The target is ribosome-recycling factor from Bacteroides thetaiotaomicron.

Target sequence: MVDVKTCLDNAQEKMDMAVMYLEEALAHIRAGKASTRLLDGIRVDSYGSMVPISNVAALSTPDARSITIKPWDKSMFRAIEKAIIDSDLGIMPENNGEVIRIGIPPLTEERRRQLAKQCKAEGETAKVSVRNARRDGIDALKKAVKDGLAEDEQKNAEAKLQKIHDKYIKQIEDMLADKDKEIMTV

Starting binder sequence: SKLEEEMEVFAAFAERFAERMEERMKKVGGDEEKQKEVMAQAEEMLDIMIDMFQERMKRILQQ

The predicted pose of the binder on its target:
């Protein structure tokens, strides 16, 4: 026999999974914000060895649309520039002799609308999963009544399950608002 | 492609799920009865993972 605590814990874990999936889905919706991680795939020739840019330079993002690369050794400027130009990044580096700067182009209005629509769709999928987890929990409580759970305990548990559900719906809405804000500021 | 993007999302999610299940297994230690409960919960939640993935795939294929 499955007790009330187990029924509620299982439902909450399923709701946690829906939120976890939404987090990954929103993280893969790229808003075009500057991040040193855009350079993770670029390798630079350093004395015959192909190494990440971070091994030979300090990387920073002074604002949302810039990446600054400061080579530890000025002799590395050309090699770093070449690696960036030869990469699939598609952005021309600017070298002033002290640093290399990469400007991240802003999103077009059309792309912003596409990303916002995608975020809304991801949020609706997560909410469906949270609602399904609540339904599964209610069904488990009904089965527990058949196995001896008191009906007043069932009703109390269903009320707790509804509160848990509402908390996760609110969390999903907050995550969508945060992502929408990110999309609108770049 | 959209299919490849959805597979990347699912893979990242599945990795986080596996890490979470490993942490729960470590907390129960060597108790075989509780290990069995964690494994049963993992199986049930794997079904949820599959349902969420299938729902997303339906949305992609309808485009």
């Amino acid at each position: 026999m499955v007790d009330v605590k187990t029924c509620l814990d299982n439902a909450q874990e399923k709701m946690d999974m829906a939120v976890m999936y939404l987090e990954e889905a929103l993280a893969h919706i790229r808003a075009g914000k500057a991040s040193t991680r855009l350079l993770d795939g670029i390798r630079v020739d350093s004395y015959g060895s192909m190494v990440p840019i971070s091994n030979v330079a300090a990387l920073s993002t002074p604002d949302a649309r810039s990446i600054t690369i400061k080579p530890w050794d000025k002799s590395m400027f050309r090699a770093i520039e070449k690696a960036i130009i030869d990469s699939d990044l598609g952005i021309m580096p600017e070298n002033n002799g002290e640093v290399i700067r990469i400007g991240i182009p802003p999103l077009t209005e059309e792309r912003r609308r596409q990303l916002a629509k995608q975020c809304k769709a991801e949020g609706e999928t997560a909410k469906v999963s949270v609602r399904n987890a609540r339904r599964d929990g209610i069904d488990a409580l009904k089965k527990a009544v058949k196995d001896g759970l008191a009906e007043d305990e069932q009703k109390n548990a269903e009320a707790k399950l509804q509160k848990i559900h509402d908390k996760y719906i609110k969390q999903i809405e907050d995550m969508l608002a945060d992502k929408d804000k990110e999309i609108m500021t770049v | 492609s959209k299919l490849e993007e959805e597979m990347e999302v699912f893979a990242a999610f599945a990795e986080r799920f596996a890490e979470r299940m490993e942490e729960r297994m470590k907390k129960v230690g060597g108790d075989e009865e509780k290990q069995k409960e964690v494994m049963a919960q993992a199986e049930e939640m794997l079904d949820i993972m599959i349902d969420m993935f299938q729902e997303r795939m339906k949305r992609i294929l309808q485009q």

All structures and outcomes described here come from computational prediction, not from experiment.

What impact does p.Arg56Glu have on this binder's binding strength?

Result: Predicted binding strength is essentially unaffected. Arg56, in the binder's second helix, lies against target Tyr21 and forms a salt bridge with Glu122. Glutamate still touches Glu122, but now with a like charge. New contacts elsewhere, including binder Met49 with target Tyr21, may compensate. The starting design remains the parent sequence.

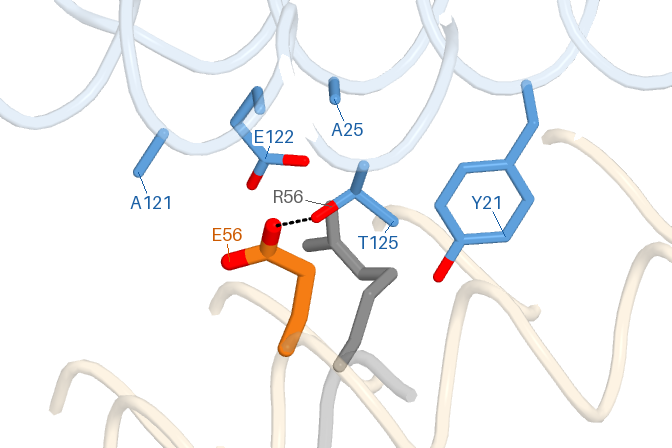
Binder p.Arg56Glu near target Tyr21, Glu122 and Thr125, with the old side chain gray, the new one orange and target residues blue. Each close-up shows one of several predicted models, with close polar atoms joined by dashes; the text goes by what most predictions agree on, which may be fewer bonds.

Tighter or looser binding after p.Val9Ile and p.Glu44Gln together?

Result: Tighter, as modelled. In the first helix, Ile9 meets the same target residues as valine: Tyr21, Glu24, Ala25 and His28. In the second, Glu44 grazes target Asn10 and Lys14, while Gln44 has no stable contact. The contacts do not reveal which mutation matters. Both enter the parent sequence.

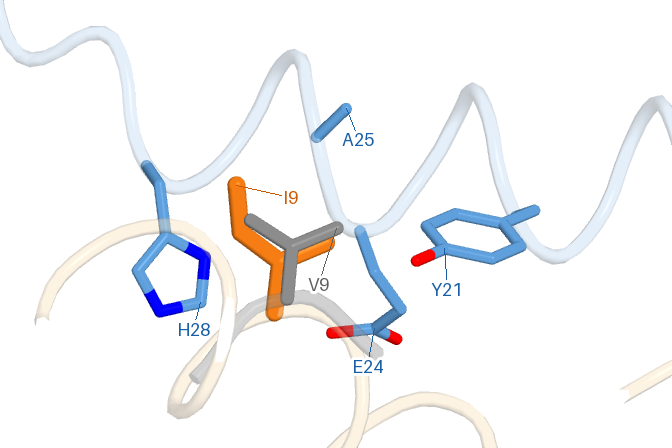
Binder p.Val9Ile beside target Tyr21, Glu24, Ala25 and His28.

Plainly, does p.Phe13Arg help or harm binding?

Result: It harms predicted binding severely. Phe13, in the first helix, rests on target Met17, Met20 and Tyr21. With arginine, the binder cannot be placed reliably, probably because a charged group is a poor substitute for a ring on this hydrophobic patch. Phe13 stays.

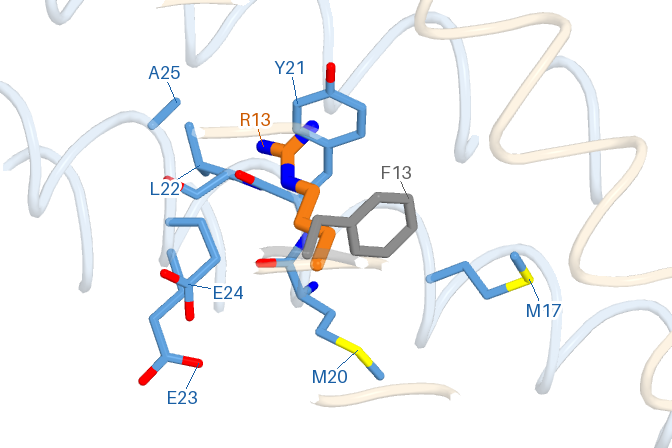
Binder p.Phe13Arg, overlaid on the parent's pose, near target Met17, Met20 and Tyr21.

What does p.Arg56Lys do to the interaction with the target?

Result: It is predicted to tighten the interaction. Lysine keeps arginine's contact with target Tyr21 and its salt bridge to Glu122, and also settles against Thr125. Its slimmer tip may fit this spot better. Lys56 joins the parent sequence.

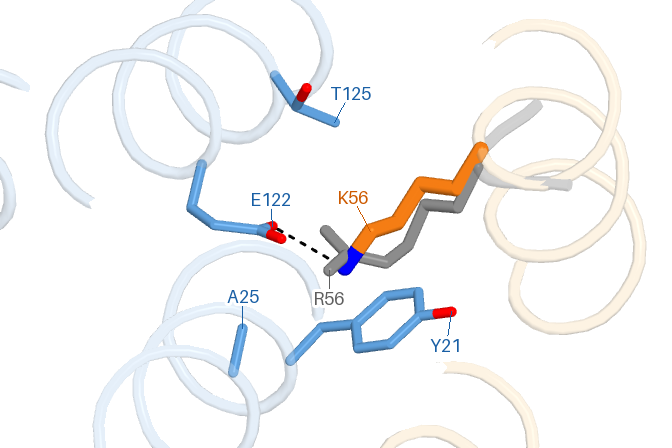
Binder p.Arg56Lys among target Tyr21, Glu122 and Thr125.

Does p.Glu5Lys make this a weaker binder?

Result: No, computed binding is about the same. Glu5, early in the first helix, has no lasting hold on the target, and lysine only brushes target His28. Charge seems to matter little at this edge. The parent sequence keeps Glu5.

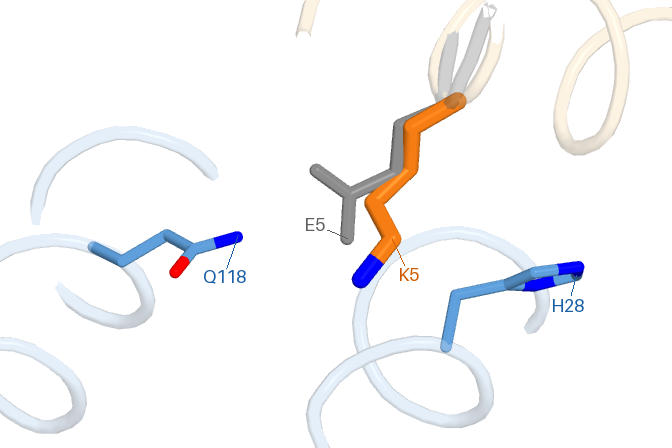
Binder p.Glu5Lys near target His28 and Gln118.

By your best estimate, does p.Arg20Glu strengthen, weaken or preserve binding?

Result: It preserves binding, by this prediction. Arg20, in the first helix, leans on target Asp16 and Met20 and forms a salt bridge with Asp16. Glutamate gives up these contacts, while binder Ile48 gains one with target Met17. The salt bridge appears dispensable, though the mutation is not kept.

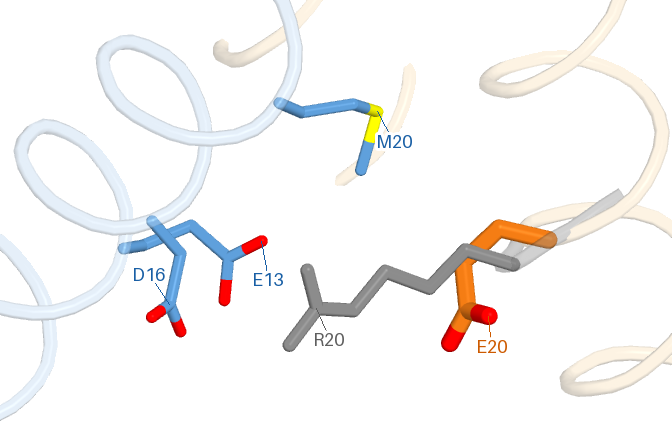
Binder p.Arg20Glu near target Glu13, Asp16 and Met20.

How does p.Arg20Tyr affect binding strength?

Result: Predicted binding strength decreases sharply. Like glutamate, tyrosine loses arginine's contacts with target Asp16 and Met20, so that loss alone cannot explain the drop. This mutant also loses the salt bridge from binder Arg24 to target Glu13, suggesting that the bulky ring disturbs how this end of the helix sits. Arg20 is retained.

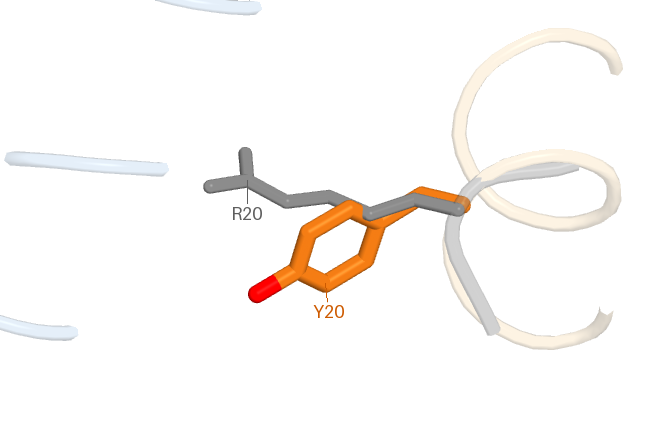
Binder p.Arg20Tyr, with the old binder overlaid on the new pose and no target residue near enough to draw.

Is binding tighter or looser after p.Glu6Gln?

Result: Looser, in the prediction. Glu6, in the first helix, hydrogen-bonds to target Tyr21 despite lying near the like-charged Glu122. Glutamine removes that repulsion but loses the bond and only skims Glu122. A carboxylate may be the better partner for the tyrosine hydroxyl. Glu6 stays.

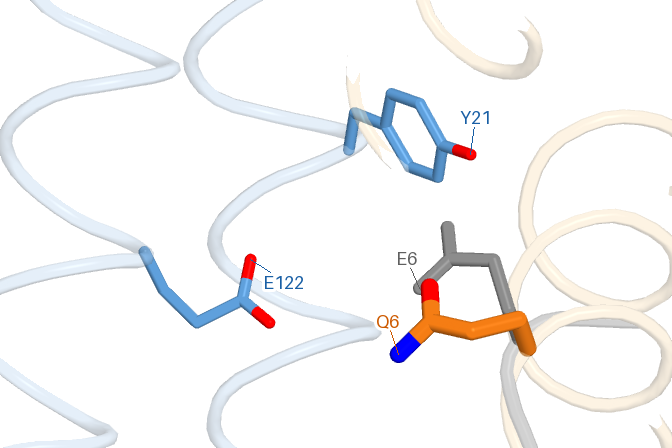
Binder p.Glu6Gln near target Tyr21 and Glu122.

Do p.Glu8Asn and p.Met49Trp together help or harm binding?

Result: They harm it greatly, as computed. In the first helix, Glu8 just reaches target His28, whereas Asn8 meets Gly41, outside the usual site. In the second, Met49 touches target Met17, whereas Trp49 lies on Tyr21. Binder Met52 trades target Met17 and Ala18 for Thr125, which binder Lys56 loses. This suggests a shifted binder, though neither mutation can be blamed alone. Both are discarded.

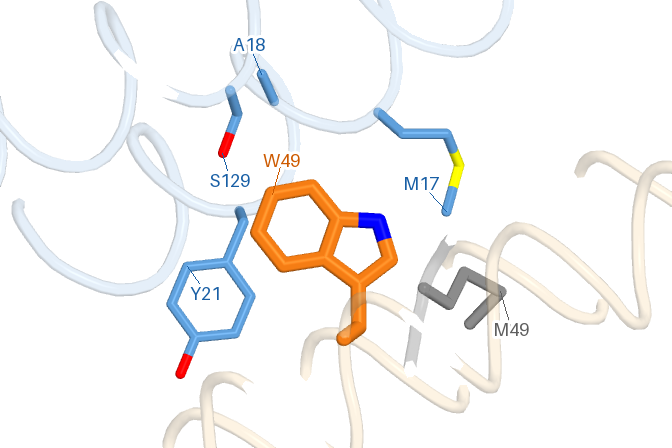
Binder p.Met49Trp near target Met17, Ala18, Tyr21 and Ser129.

What do p.Ile9Leu and p.Arg16Tyr together do to the interaction?

Result: They are predicted to loosen it drastically. In the parent sequence, Ile9 nestles against target Tyr21, Glu24, Ala25 and His28, while Arg16, on the same helix, covers Met20 and Glu24 and forms salt bridges with Glu23 and Glu24. The mutant has no dependable bound arrangement. Tyrosine cannot replace the charge pairing, but leucine's different branching could also contribute. Neither is adopted.

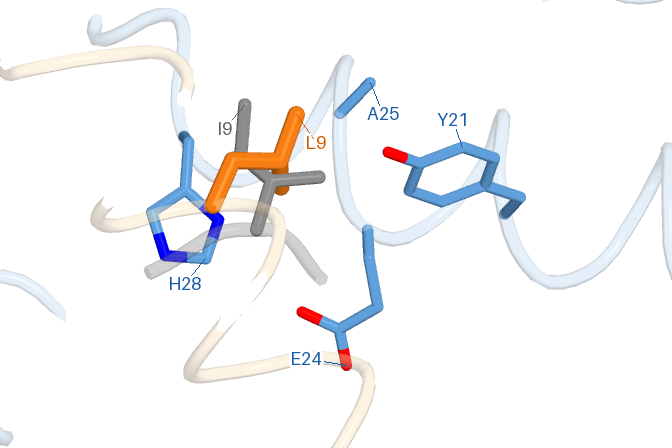
Binder p.Ile9Leu beside target Tyr21, Glu24, Ala25 and His28.

Does p.Lys56Leu make this a weaker binder of the target?

Result: Yes, much weaker in the model. Leucine loses lysine's hold on target Glu122 and Thr125 and hardly reaches Tyr21, while binder Met52 comes away from target Met17 and Ala18. Since glutamate is tolerated in place of arginine here, the position may need a flexible, polar side chain more than a salt bridge. Lys56 remains.

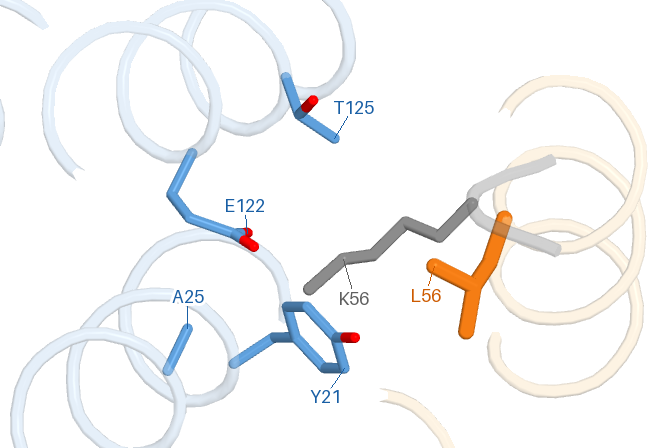
Binder p.Lys56Leu near target Tyr21, Glu122 and Thr125.

Would you estimate that p.Ile9Val strengthens, weakens or preserves binding?

Result: It preserves binding, by this computed estimate. Both side chains touch target Tyr21, Glu24, Ala25 and His28, so isoleucine's extra carbon seems to add little. This hints that p.Glu44Gln contributed to the earlier paired gain, although it is never tested alone. The parent sequence keeps Ile9.

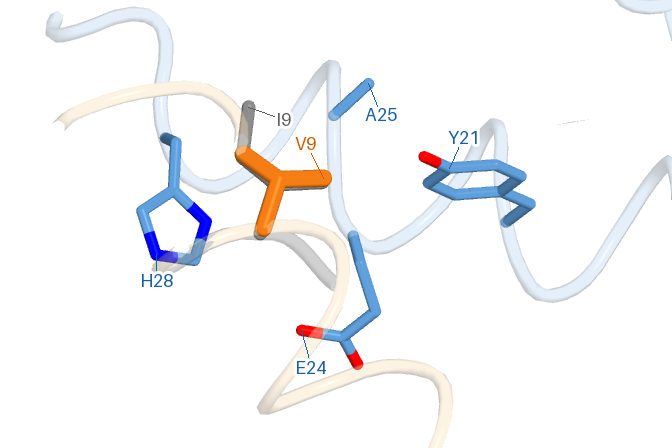
Binder p.Ile9Val beside target Tyr21, Glu24, Ala25 and His28.

What is the impact of p.Phe17Met on binding strength?

Result: Predicted binding strength increases. Phe17, in the first helix, touches target Met17, and methionine extends that contact to target Met20. Binder Ile48 also gains contact with target Met17. A flexible side chain may mould to these methionines better than a rigid ring, apparently outweighing the loss of binder Glu6's hydrogen bond to target Tyr21. The mutation is carried forward.

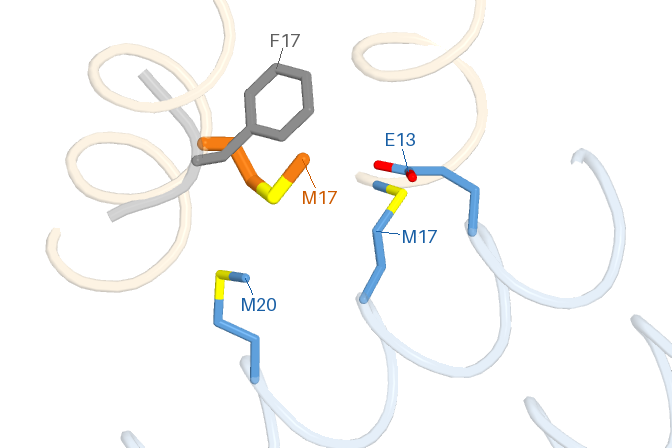
Binder p.Phe17Met near target Glu13, Met17 and Met20.

Tighter or looser after p.Ile48Phe?

Result: Tighter, by prediction. Ile48, in the second helix, contacts target Lys14 and Met17. Phenylalanine keeps Lys14 and exchanges Met17 for Ser129, Asn132 and Ala133, so its larger ring probably helps by spanning neighbouring target helices. Binder Glu6 regains its hydrogen bond to target Tyr21, binder Phe10 meets that same tyrosine, and binder Gln41 hydrogen-bonds to target Asn10. Phe48 enters the parent sequence.

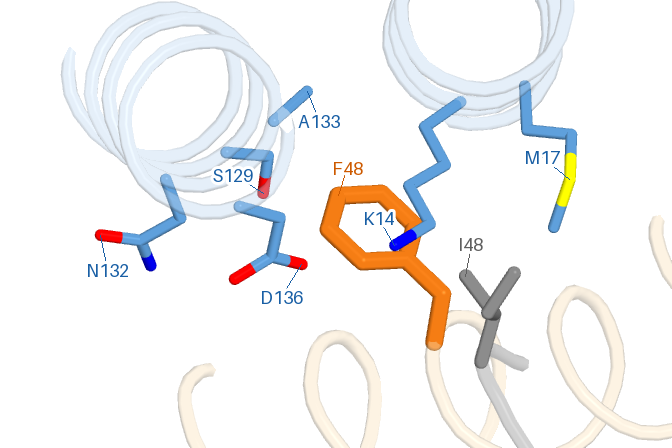
Binder p.Ile48Phe among target Lys14, Met17, Ser129, Asn132 and Ala133.

Does p.Met45Gln help or harm binding?

Result: Neither, really, as modelled. Met45, in the second helix, lies across target Asn10, Glu13, Lys14 and Met17. Glutamine keeps only Glu13 and Met17, and binder Gln41 and Gln44 lose their hydrogen bonds to target Asn10 and Lys14, respectively. The contacts do not explain why this costs so little. Met45 stays.

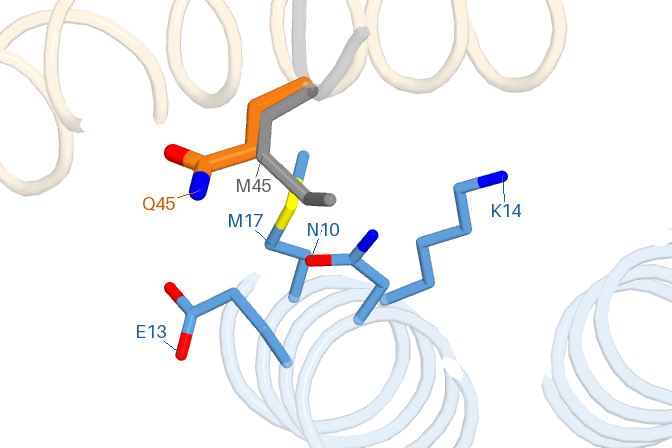
Binder p.Met45Gln near target Asn10, Glu13, Lys14 and Met17.

The best design overall carries p.Val9Ile, p.Phe17Met, p.Glu44Gln, p.Ile48Phe and p.Arg56Lys. It is predicted to bind far better than the starting design, with a confidently modelled interface.

Final binder sequence: SKLEEEMEIFAAFAERMAERMEERMKKVGGDEEKQKEVMAQAEQMLDFMIDMFQEKMKRILQQ

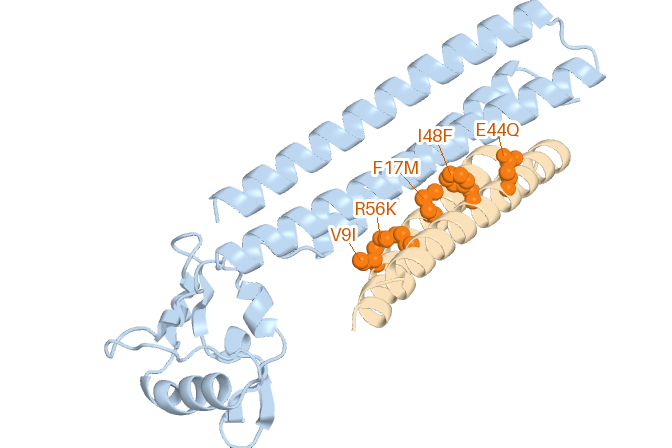
The final complex, with the target pale blue, the binder pale orange and side chains that differ from the start as orange spheres.

What does this target want from a binder?

The predictions favor hydrophobic cover over target Met17, Met20 and Tyr21, supplied by binder Phe13 and flexible methionines at 17, 49 and 52. They also favor isoleucine or valine at binder position 9, and phenylalanine at 48 to reach target Ser129, Asn132 and Ala133.

Around this core, they favor binder Lys56 beside target Glu122 and Thr125, and binder Glu6 beside target Tyr21. Binder Arg16, Arg20 and Arg24 pair with the target's acidic residues, though Arg20 can give way to glutamate. Binder positions 5 and 45 also tolerate the substitutions tried.

The predictions argue against arginine at binder position 13, tyrosine at 20, leucine at 56 and, less strongly, glutamine at 6. They also disfavor Asn8 with Trp49 and Leu9 with Tyr16, each known only as a pair.